Biochemist: What surface of the target does this antibody Fv cover, and what are the starting sequences?

Structural biologist: It covers an acid-rich patch of strands and loops on a carboxypeptidase family protein from Bacillota.

Target: MSYILSASSVQMPTTMEQDQLAVDLGITEVEGVVVHGKITDGENAEPIEGAIVKAFFTNPNTEELEGLTHTFSGCDGNYMLYIPPTVEIDDSENPGQKIDYPLAGKEIIIQAVGAENIGDPYECPEVPT

Starting Fv: VH: QVQLQQSDAELVKPGASVKISCKASGYLVNYYPIHWVKQKPEQGLEWIGYIKISSGETKYNEKFKGKATLTADKSSSTAYMQLNSLTSEDSAVYFCKMGGPQYWGQGTTLTVSS VL: DIVMTQSQKFMSTSLGNRVSVTCKASQNVYSFVAWFQQKPGQSPKTLIYSVSKRNSGVPDRFTGSGSGTDFTLTINNVQSEDLAEYFCQQSRNETPTFGGGTKLEIK

Folding the sequences together gives this model.
């Protein structure tokens, strides 16, 4: 079951008589998939924050690897990607037009490139024991 | 940046089998299809098939089914082509070629001789 | 199988000239055409794919054109290093096939 997230807002109460606010979000079920995992140092299995995680598919006409989407790993090394059910490619039978290429059953390449000390540092919270 | 290094020339007897290798080195090489092409002197080029090292996915020219078997070793980024029941008609130069970035191996000469 | 025919097996030209290598498919191959260069004693090199797209590192004096069943590789300003055999290929169907080749000689 895969969903696209939605957003809403909440107005803070003018008095602090409640310790909870409820915000209902409507999300729409989508046909694509969410790929998730954790980026670690291969030698030490330590989480890598800020790694660029890219998804690629093979264009059947050119056999090139083409980018679909990307994200960054979080403080704990986790990442999440949404892979859509189709991608637009050139229609080789009708030059100048696009067709939707289905990704179902196709190999999707997930690549991580480590982000060394290049991002804005912020301290990740330590997990309480 | 991508390189395809093929195994050395082979001299074999009729009826034998041979296994030719194609080692890929470079960026994301396991994820491009590796095609195999036969070239006989004065007879041009024939497509044999492809293999994707990452998944083992293969596709063959019908003329080479039973003659050629494509395999791969993901950990060494190496594609293999085994040719069976060799005859003089199998004497040729065999190339591997990576799709996408369009790199070619240096070729492996196979001579089938009595 | 789709037959790719290169009607001229040999062509001769002079440095700086323009030469056109032709290829005819036995049926419509849309844009699934590539051109390869093979110099004596060397592996083939991909020049053009998808009819007209140059492969990385290929000089812009090489151009591809055509549609349907008729395709052309044009070499402008022929240089001495262009001494080679040139092959077309279709990859429309599951069995790619090659033309018989055209050997270019430079006077």
């Amino acid at each position: 079951m895969s969903y696209i997230l939605s957003a809403s807002s909440v107005q803070m109460p003018t008095t602090m008589e409640q310790d909870q606010l409820a915000v209902d979000l409507g999300i729409t079920e989508v046909e694509g998939v969410v790929v998730h995992g954790k980026i670690t140092d291969g030698e030490n299995a330590e989480p890598i924050e800020g790694a660029i995680v890219k998804a690629f598919f093979t264009n059947p006409n050119t056999e090139e690897l083409e980018g679909l989407t990307h994200t960054f790993s979080g403080c704990d090394g986790n990442y999440m990607l949404y892979i859509p059910p189709t991608v637009e490619i050139d229609d080789s039978e009708n030059p100048g037009q696009k067709i939707d290429y289905p990704l179902a059953g196709k190999e999707i390449i997930i690549q991580a490139v480590g982000a060394e000390n290049i991002g804005d540092p912020y301290e990740c919270p330590e997990v309480p024991t | 940046q991508v390189q395809l290094q093929q195994s050395d020339a082979e001299l074999v007897k009729p009826g034998a089998s041979v296994k030719i290798s194609c080692k890929a080195s470079g960026y994301l090489v396991n994820y491009y299809p590796i095609h195999w092409v036969k070239q006989k002197p004065e007879q041009g080029l024939e497509w044999i098939g492809y293999i994707k090292i990452s998944s083992g996915e293969t596709k063959y020219n019908e003329k080479f089914k039973g003659k050629a078997t494509l395999t791969a070793d993901k950990s060494s980024s190496t594609a293999y082509m085994q040719l069976n029941s060799l005859t003089s008609e199998d004497s040729a130069v065999y190339f591997c070629k990576m799709g996408g970035p369009q790199y070619w191996g240096q070729g492996t000469t196979l001579t089938v001789s009595s | 199988d789709i037959v790719m025919t290169q009607s001229q097996k040999f062509m001769s030209t002079s440095l700086g000239n323009r030469v056109s290598v032709t290829c005819k498919a036995s049926q419509n191959v849309y844009s699934f055409v590539a051109w390869f260069q093979q110099k004596p004693g060397q592996s083939p090199k991909t020049l053009i794919y998808s009819v007209s797209k140059r492969n990385s590192g290929v000089p812009d004096r090489f151009t591809g054109s055509g549609s349907g069943t008729d395709f052309t590789l044009t070499i402008n300003n022929v240089q001495s290093e262009d001494l080679a055999e040139y092959f077309c290929q279709q990859s429309r169907n599951e069995t790619p096939t090659f033309g018989g080749g055209t050997k270019l000689e430079i006077k």

H: and L: mark the binder's heavy and light chains, numbered sequentially, and unprefixed residues are the target's. Heavy-chain loops lie over E63, E64, L65 and E107, while CDR-L1 meets the loop bearing S92 and E93. Every structure and outcome here is a computer prediction, with nothing measured at the bench.

Biochemist: The starting design is our reference until something beats it. Do H:Y32->L and H:S54->L make the association less stable?

Structural biologist: Yes, it is predicted to be less stable. H:Y32 lies against E64 and L65, and H:S54 hydrogen-bonds to E107. Leucine can neither match the ring's flat face nor make that bond, though the variant has no reliable pose to confirm either explanation.

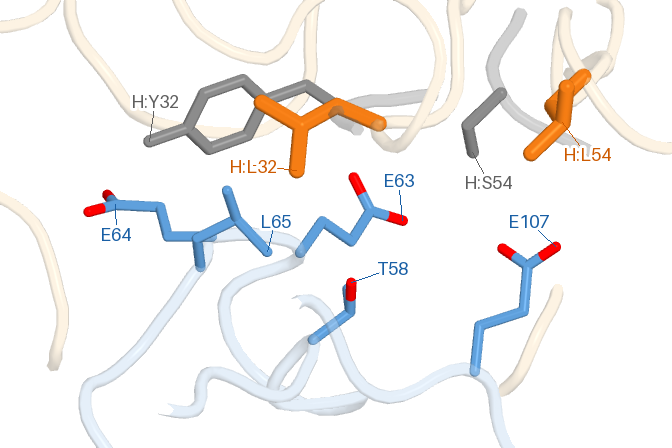
H:Y32->L and H:S54->L near E64, L65 and E107, with old side chains gray, new ones orange and target residues blue. Each close-up shows one of several predicted models, with close polar atoms joined by dashes; the text goes by what most predictions agree on, which may be fewer bonds.

Biochemist: Would H:Y31->K with H:G99->E be a gain or a loss?

Structural biologist: A predicted loss, again without a dependable pose. H:Y31 covers the hydrophobic L65 and I109, and H:G99 grazes E63. Putting one charge on a greasy patch and an acid beside an acid could both hurt.

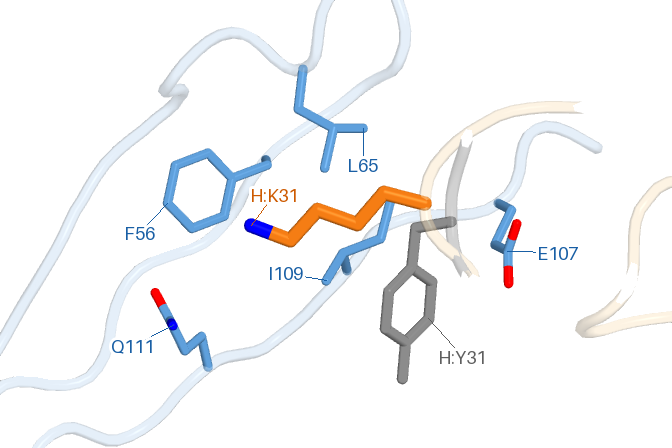
H:Y31->K near L65 and I109, overlaid on the reference pose.

Biochemist: What do H:L28->I, H:S55->G and H:G99->N do to affinity?

Structural biologist: They lower predicted affinity. H:L28 rests on L65, while the other two only brush E107 and E63. Isoleucine's earlier branching might fit poorly, but the variant's placement is too uncertain to tell.

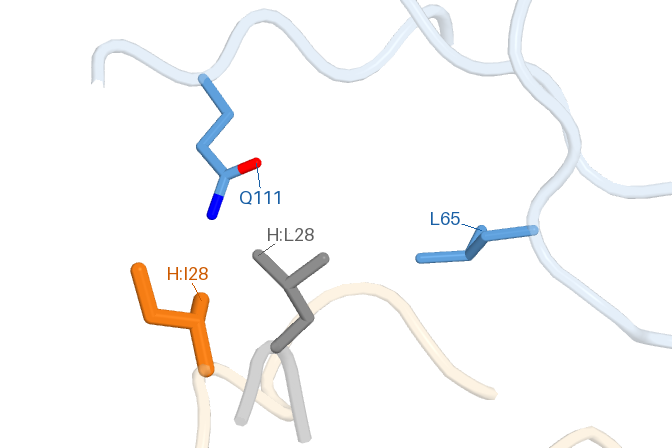
H:L28->I near L65 and Q111, overlaid on the reference pose.

Biochemist: Is binding impaired by H:Y31->F, H:G100->S, H:Q102->E and L:Y30->G?

Structural biologist: Yes, in the prediction, and no clear pose emerges. H:Y31 loses its hydroxyl, and L:Y30 loses the ring that meets E93. H:G100 skims T62 through E64, where a side chain may crowd, and H:Q102 has no lasting contact. I can't single out a culprit.

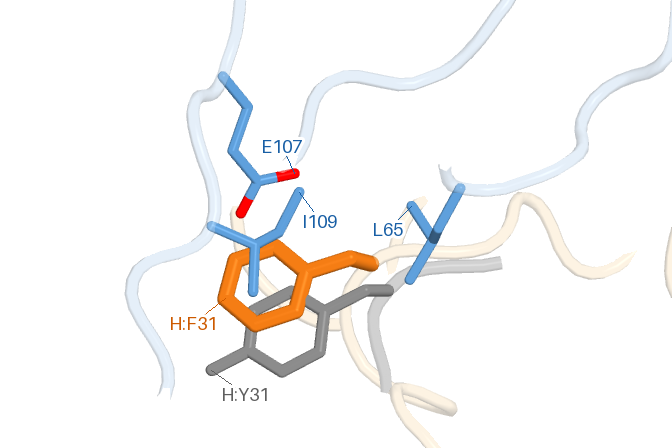
H:Y31->F near L65, E107 and I109, overlaid on the reference pose.

Biochemist: Suppose L:Y30->G comes with L:F32->L. What happens to binding?

Structural biologist: Predicted binding increases, and this becomes the reference. L:G30 gives up the contact with E93 and just grazes S92, but L:L32 reaches N61 as well as S92. L:S31 gains a backbone-to-backbone hydrogen bond with S92, and L:R92 forms a salt bridge with E93. Removing two bulky rings seems to let the loops settle together.

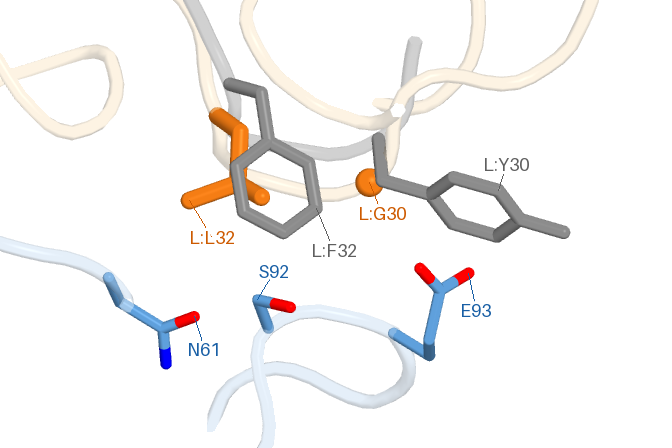
L:F32->L and L:Y30->G near N61, S92 and E93.

Biochemist: Are H:Y31->A, H:H35->N, H:S55->F and L:G30->M an upgrade over the reference?

Structural biologist: No, they are a large predicted downgrade, with no trustworthy pose. Alanine probably cannot cover I109 as H:Y31 does, and the shorter asparagine may miss the hydrogen bond from H:H35 to E63. The other changes add bulk beside E107 and S92.

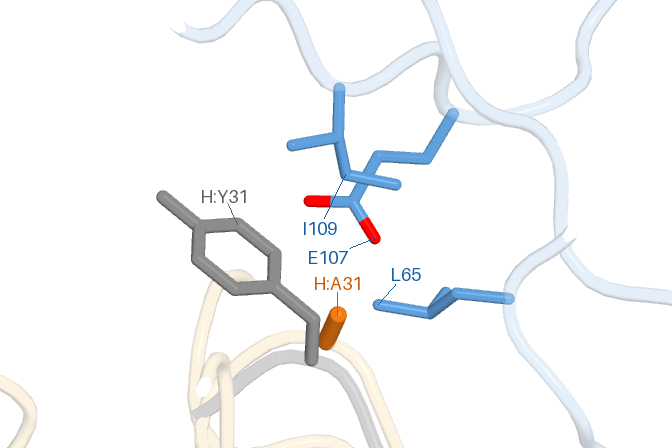
H:Y31->A near L65, E107 and I109, overlaid on the reference pose.

Biochemist: Do H:Y27->N, H:K52->Y and H:G100->R destabilize the complex?

Structural biologist: Yes, sharply, as modelled, and the pose is unresolved. H:Y27 hydrogen-bonds to Q111, while H:K52 bonds to T58 and pairs with E107. Tyrosine cannot replace that salt bridge, and arginine may not fit where H:G100 approaches the target.

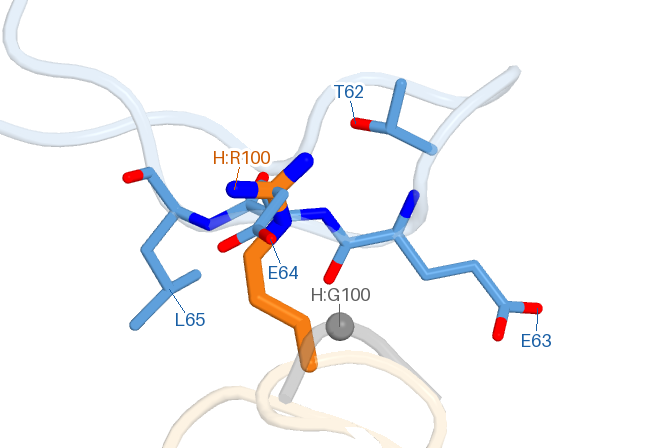
H:G100->R near T62, E63, E64 and L65, overlaid on the reference pose.

Biochemist: Is L:S31->T alone a gain or a loss?

Structural biologist: Neither, by the prediction, so the reference stays. Threonine keeps both hydrogen bonds to the S92 backbone. Its extra methyl group allows a contact with P95, to no evident benefit.

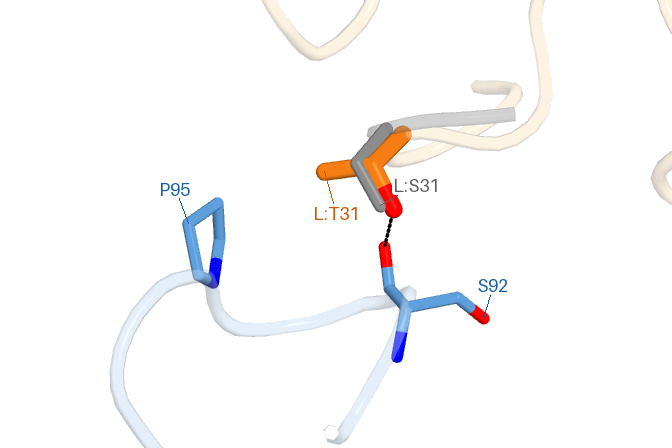
L:S31->T near S92 and P95.

Biochemist: What does H:P101->R do to affinity?

Structural biologist: It raises predicted affinity and is carried forward. Like the proline, this CDR-H3 arginine hardly touches E64. However, H:Y32 gains a hydrogen bond to E64, and H:Y27 now leans on Q111. The benefit may be indirect, through a freer backbone or a positive charge near an acidic surface.

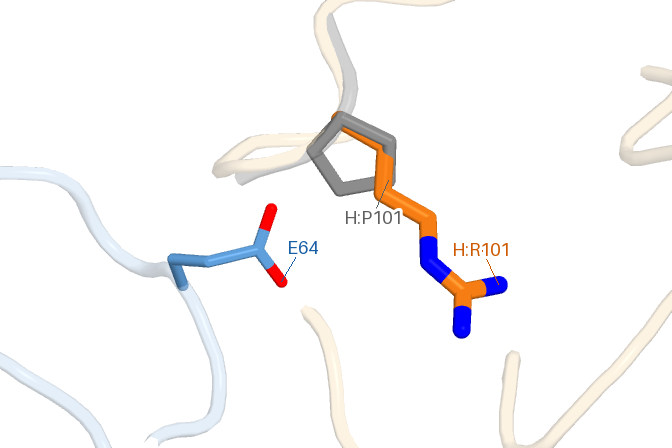
H:P101->R near E64, with the previous binder overlaid on the new pose.

Biochemist: Is binding impaired by H:L28->I, H:Y32->T, H:P33->A and L:L32->N?

Structural biologist: Yes, predicted binding suffers badly, and there is no convincing pose. These residues contact L65, E64, E63, N61 and S92, so much of the interface is disturbed at once. Threonine is probably too short to replace the packing and hydrogen bond of H:Y32.

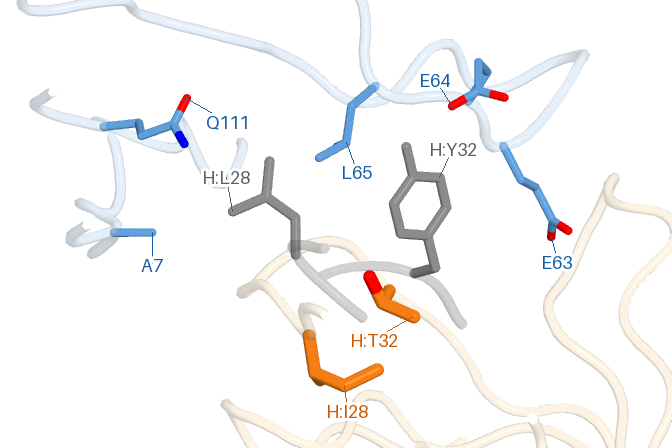
H:Y32->T and H:L28->I near E64, L65 and Q111, overlaid on the reference pose.

Biochemist: Say we introduce L:L32->V and L:R92->Y. What happens?

Structural biologist: Predicted binding decreases. Valine scarcely reaches N61 and S92, where leucine sits snugly. Tyrosine touches and hydrogen-bonds to E93, but the salt bridge is gone. Contacts from H:Y31 to L65 and H:S54 to E107 also disappear. Both reach and charge plausibly matter.

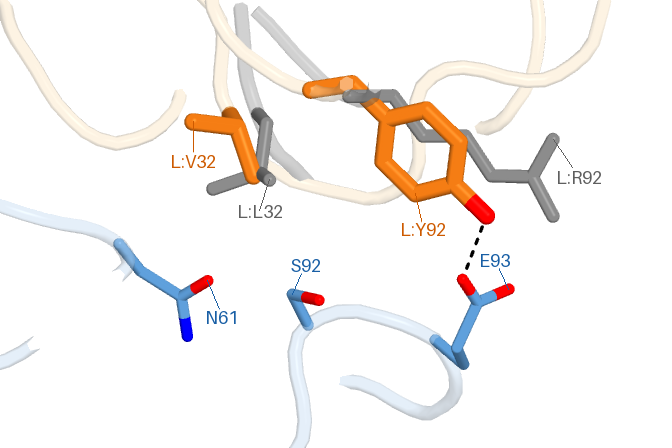
L:L32->V and L:R92->Y near N61, S92 and E93.

Biochemist: Are H:P33->L, L:S31->T and L:T95->S an upgrade?

Structural biologist: Yes, a predicted upgrade, and all three enter the reference. H:L33 lies against E63 as the proline does. L:T31 keeps its hydrogen bonds and adds packing on S92 and P95, while L:95 stays off the target. Since L:S31->T is neutral alone, the other changes or the combination probably matter, but the contacts don't show how.

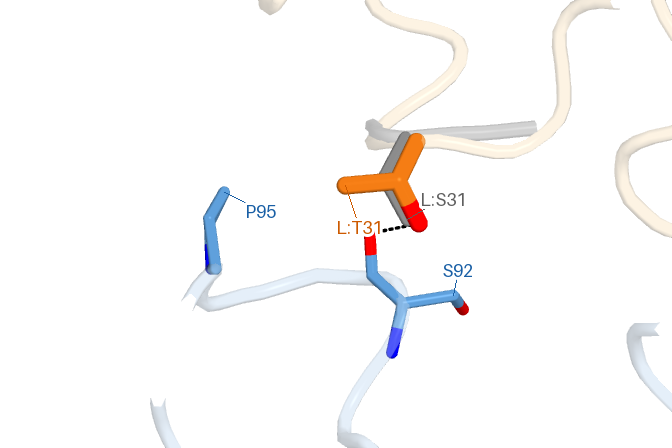
L:S31->T near S92 and P95.

Biochemist: Do H:R101->P, L:T31->A, L:L32->G and L:S95->P make the association less stable?

Structural biologist: Yes, far less stable in the model. Alanine keeps the backbone bond to S92 but lacks the hydroxyl for the second bond. Glycine loses N61 and only skims S92, and L:P95 makes no steady contact. With proline back at H:101, the bond from H:Y32 to E64 vanishes, which fits its arrival with arginine.

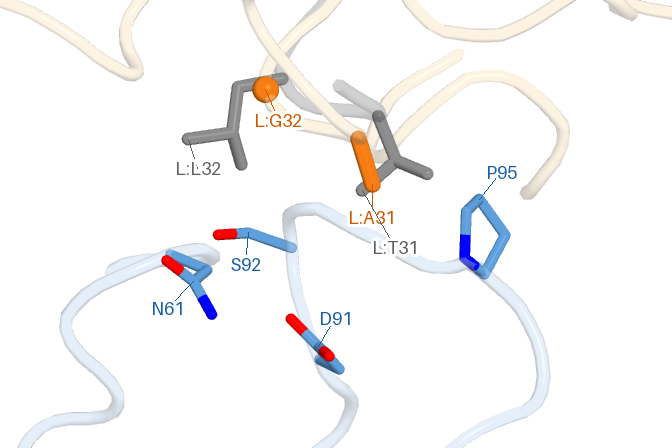
L:T31->A and L:L32->G near N61, D91, S92 and P95.

Biochemist: Would H:Y27->G, H:S55->N, H:Q102->F and L:V33->F be a gain or a loss?

Structural biologist: A predicted gain, so the reference takes all four. Yet H:G27 surrenders the tyrosine's hydrogen bond and packing with Q111, and H:Y31 leaves L65. H:N55 and H:F102 merely brush E107 and T62, and L:F33 has no steady target contact. These contacts don't account for the gain.

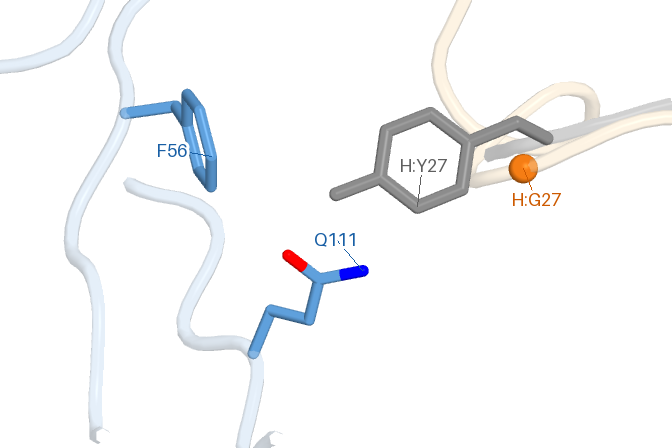
H:Y27->G near F56 and Q111.

Biochemist: What do H:Y31->S, H:Y32->F, H:L33->V and L:G30->I do to affinity?

Structural biologist: Predicted affinity drops steeply, and the pose becomes unreliable. Serine removes the ring over I109, and phenylalanine lacks the hydroxyl that bonds to E64. Valine offers less reach toward E63, while isoleucine adds bulk beside S92. Any of them could contribute.

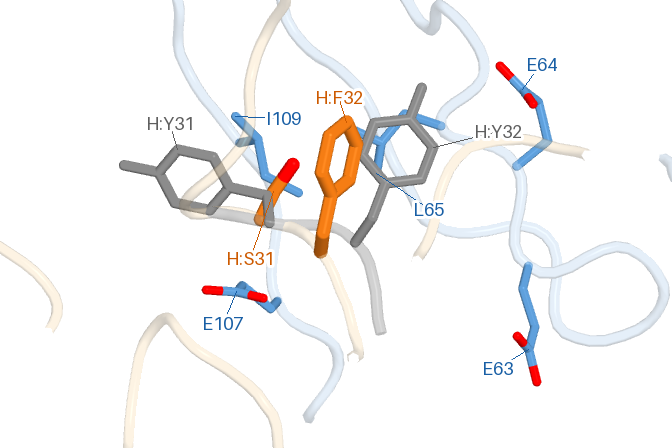
H:Y32->F and H:Y31->S near E64, L65 and I109, overlaid on the reference pose.

Biochemist: Is binding impaired by H:L33->Y and H:G99->L?

Structural biologist: Yes, it is predicted to weaken. Tyrosine still meets E63, leucine presses on T62 and E63 where glycine only grazes them, and H:Y31 regains L65. The added contact doesn't explain the loss, though two larger side chains may crowd E63 or hide its charge from water.

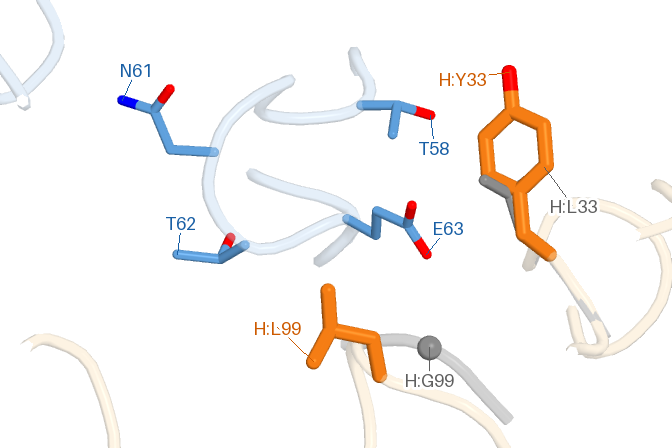
H:G99->L and H:L33->Y near T58, N61, T62 and E63.

Biochemist: Which design is best overall?

Structural biologist: The reference from the trial that brings in H:Y27->G. It is predicted to bind far better than the start, with moderate confidence in its interface.

Its sequence: VH: QVQLQQSDAELVKPGASVKISCKASGGLVNYYLIHWVKQKPEQGLEWIGYIKISNGETKYNEKFKGKATLTADKSSSTAYMQLNSLTSEDSAVYFCKMGGRFYWGQGTTLTVSS VL: DIVMTQSQKFMSTSLGNRVSVTCKASQNVGTLFAWFQQKPGQSPKTLIYSVSKRNSGVPDRFTGSGSGTDFTLTINNVQSEDLAEYFCQQSRNESPTFGGGTKLEIK

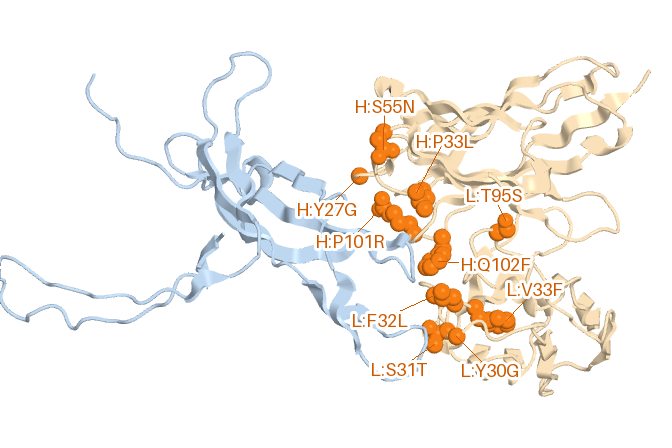
The whole final complex, with the target pale blue, the binder pale orange and side chains that differ from the start as orange spheres.

Biochemist: So what does this target want from a binder?

Structural biologist: The predictions favor hydrophobic cover on the strands, with H:L28 on F56, L65 and Q111, and H:Y31 on I109. They favor hydrogen-bond donors for the central acids: H:Y32 for E64, and H:H35 for E63, with H:L33 alongside. Positive side chains meet the outer acids, pairing H:K52 with E107, L:K53 with D90 and L:R92 with E93. Arginine also beats proline at H:101.

Around S92, they favor glycine at L:30, serine or threonine at L:31, and leucine at L:32. At T62, H:G100 bonds backbone to backbone and the framework's L:Y49 provides packing.

They disfavor enlarging the glycines at H:99 and H:100, replacing the tyrosines at H:31 and H:32, shrinking L:L32, or giving up salt bridges. Those warnings all come from combined changes, so the blame on any one position remains an inference.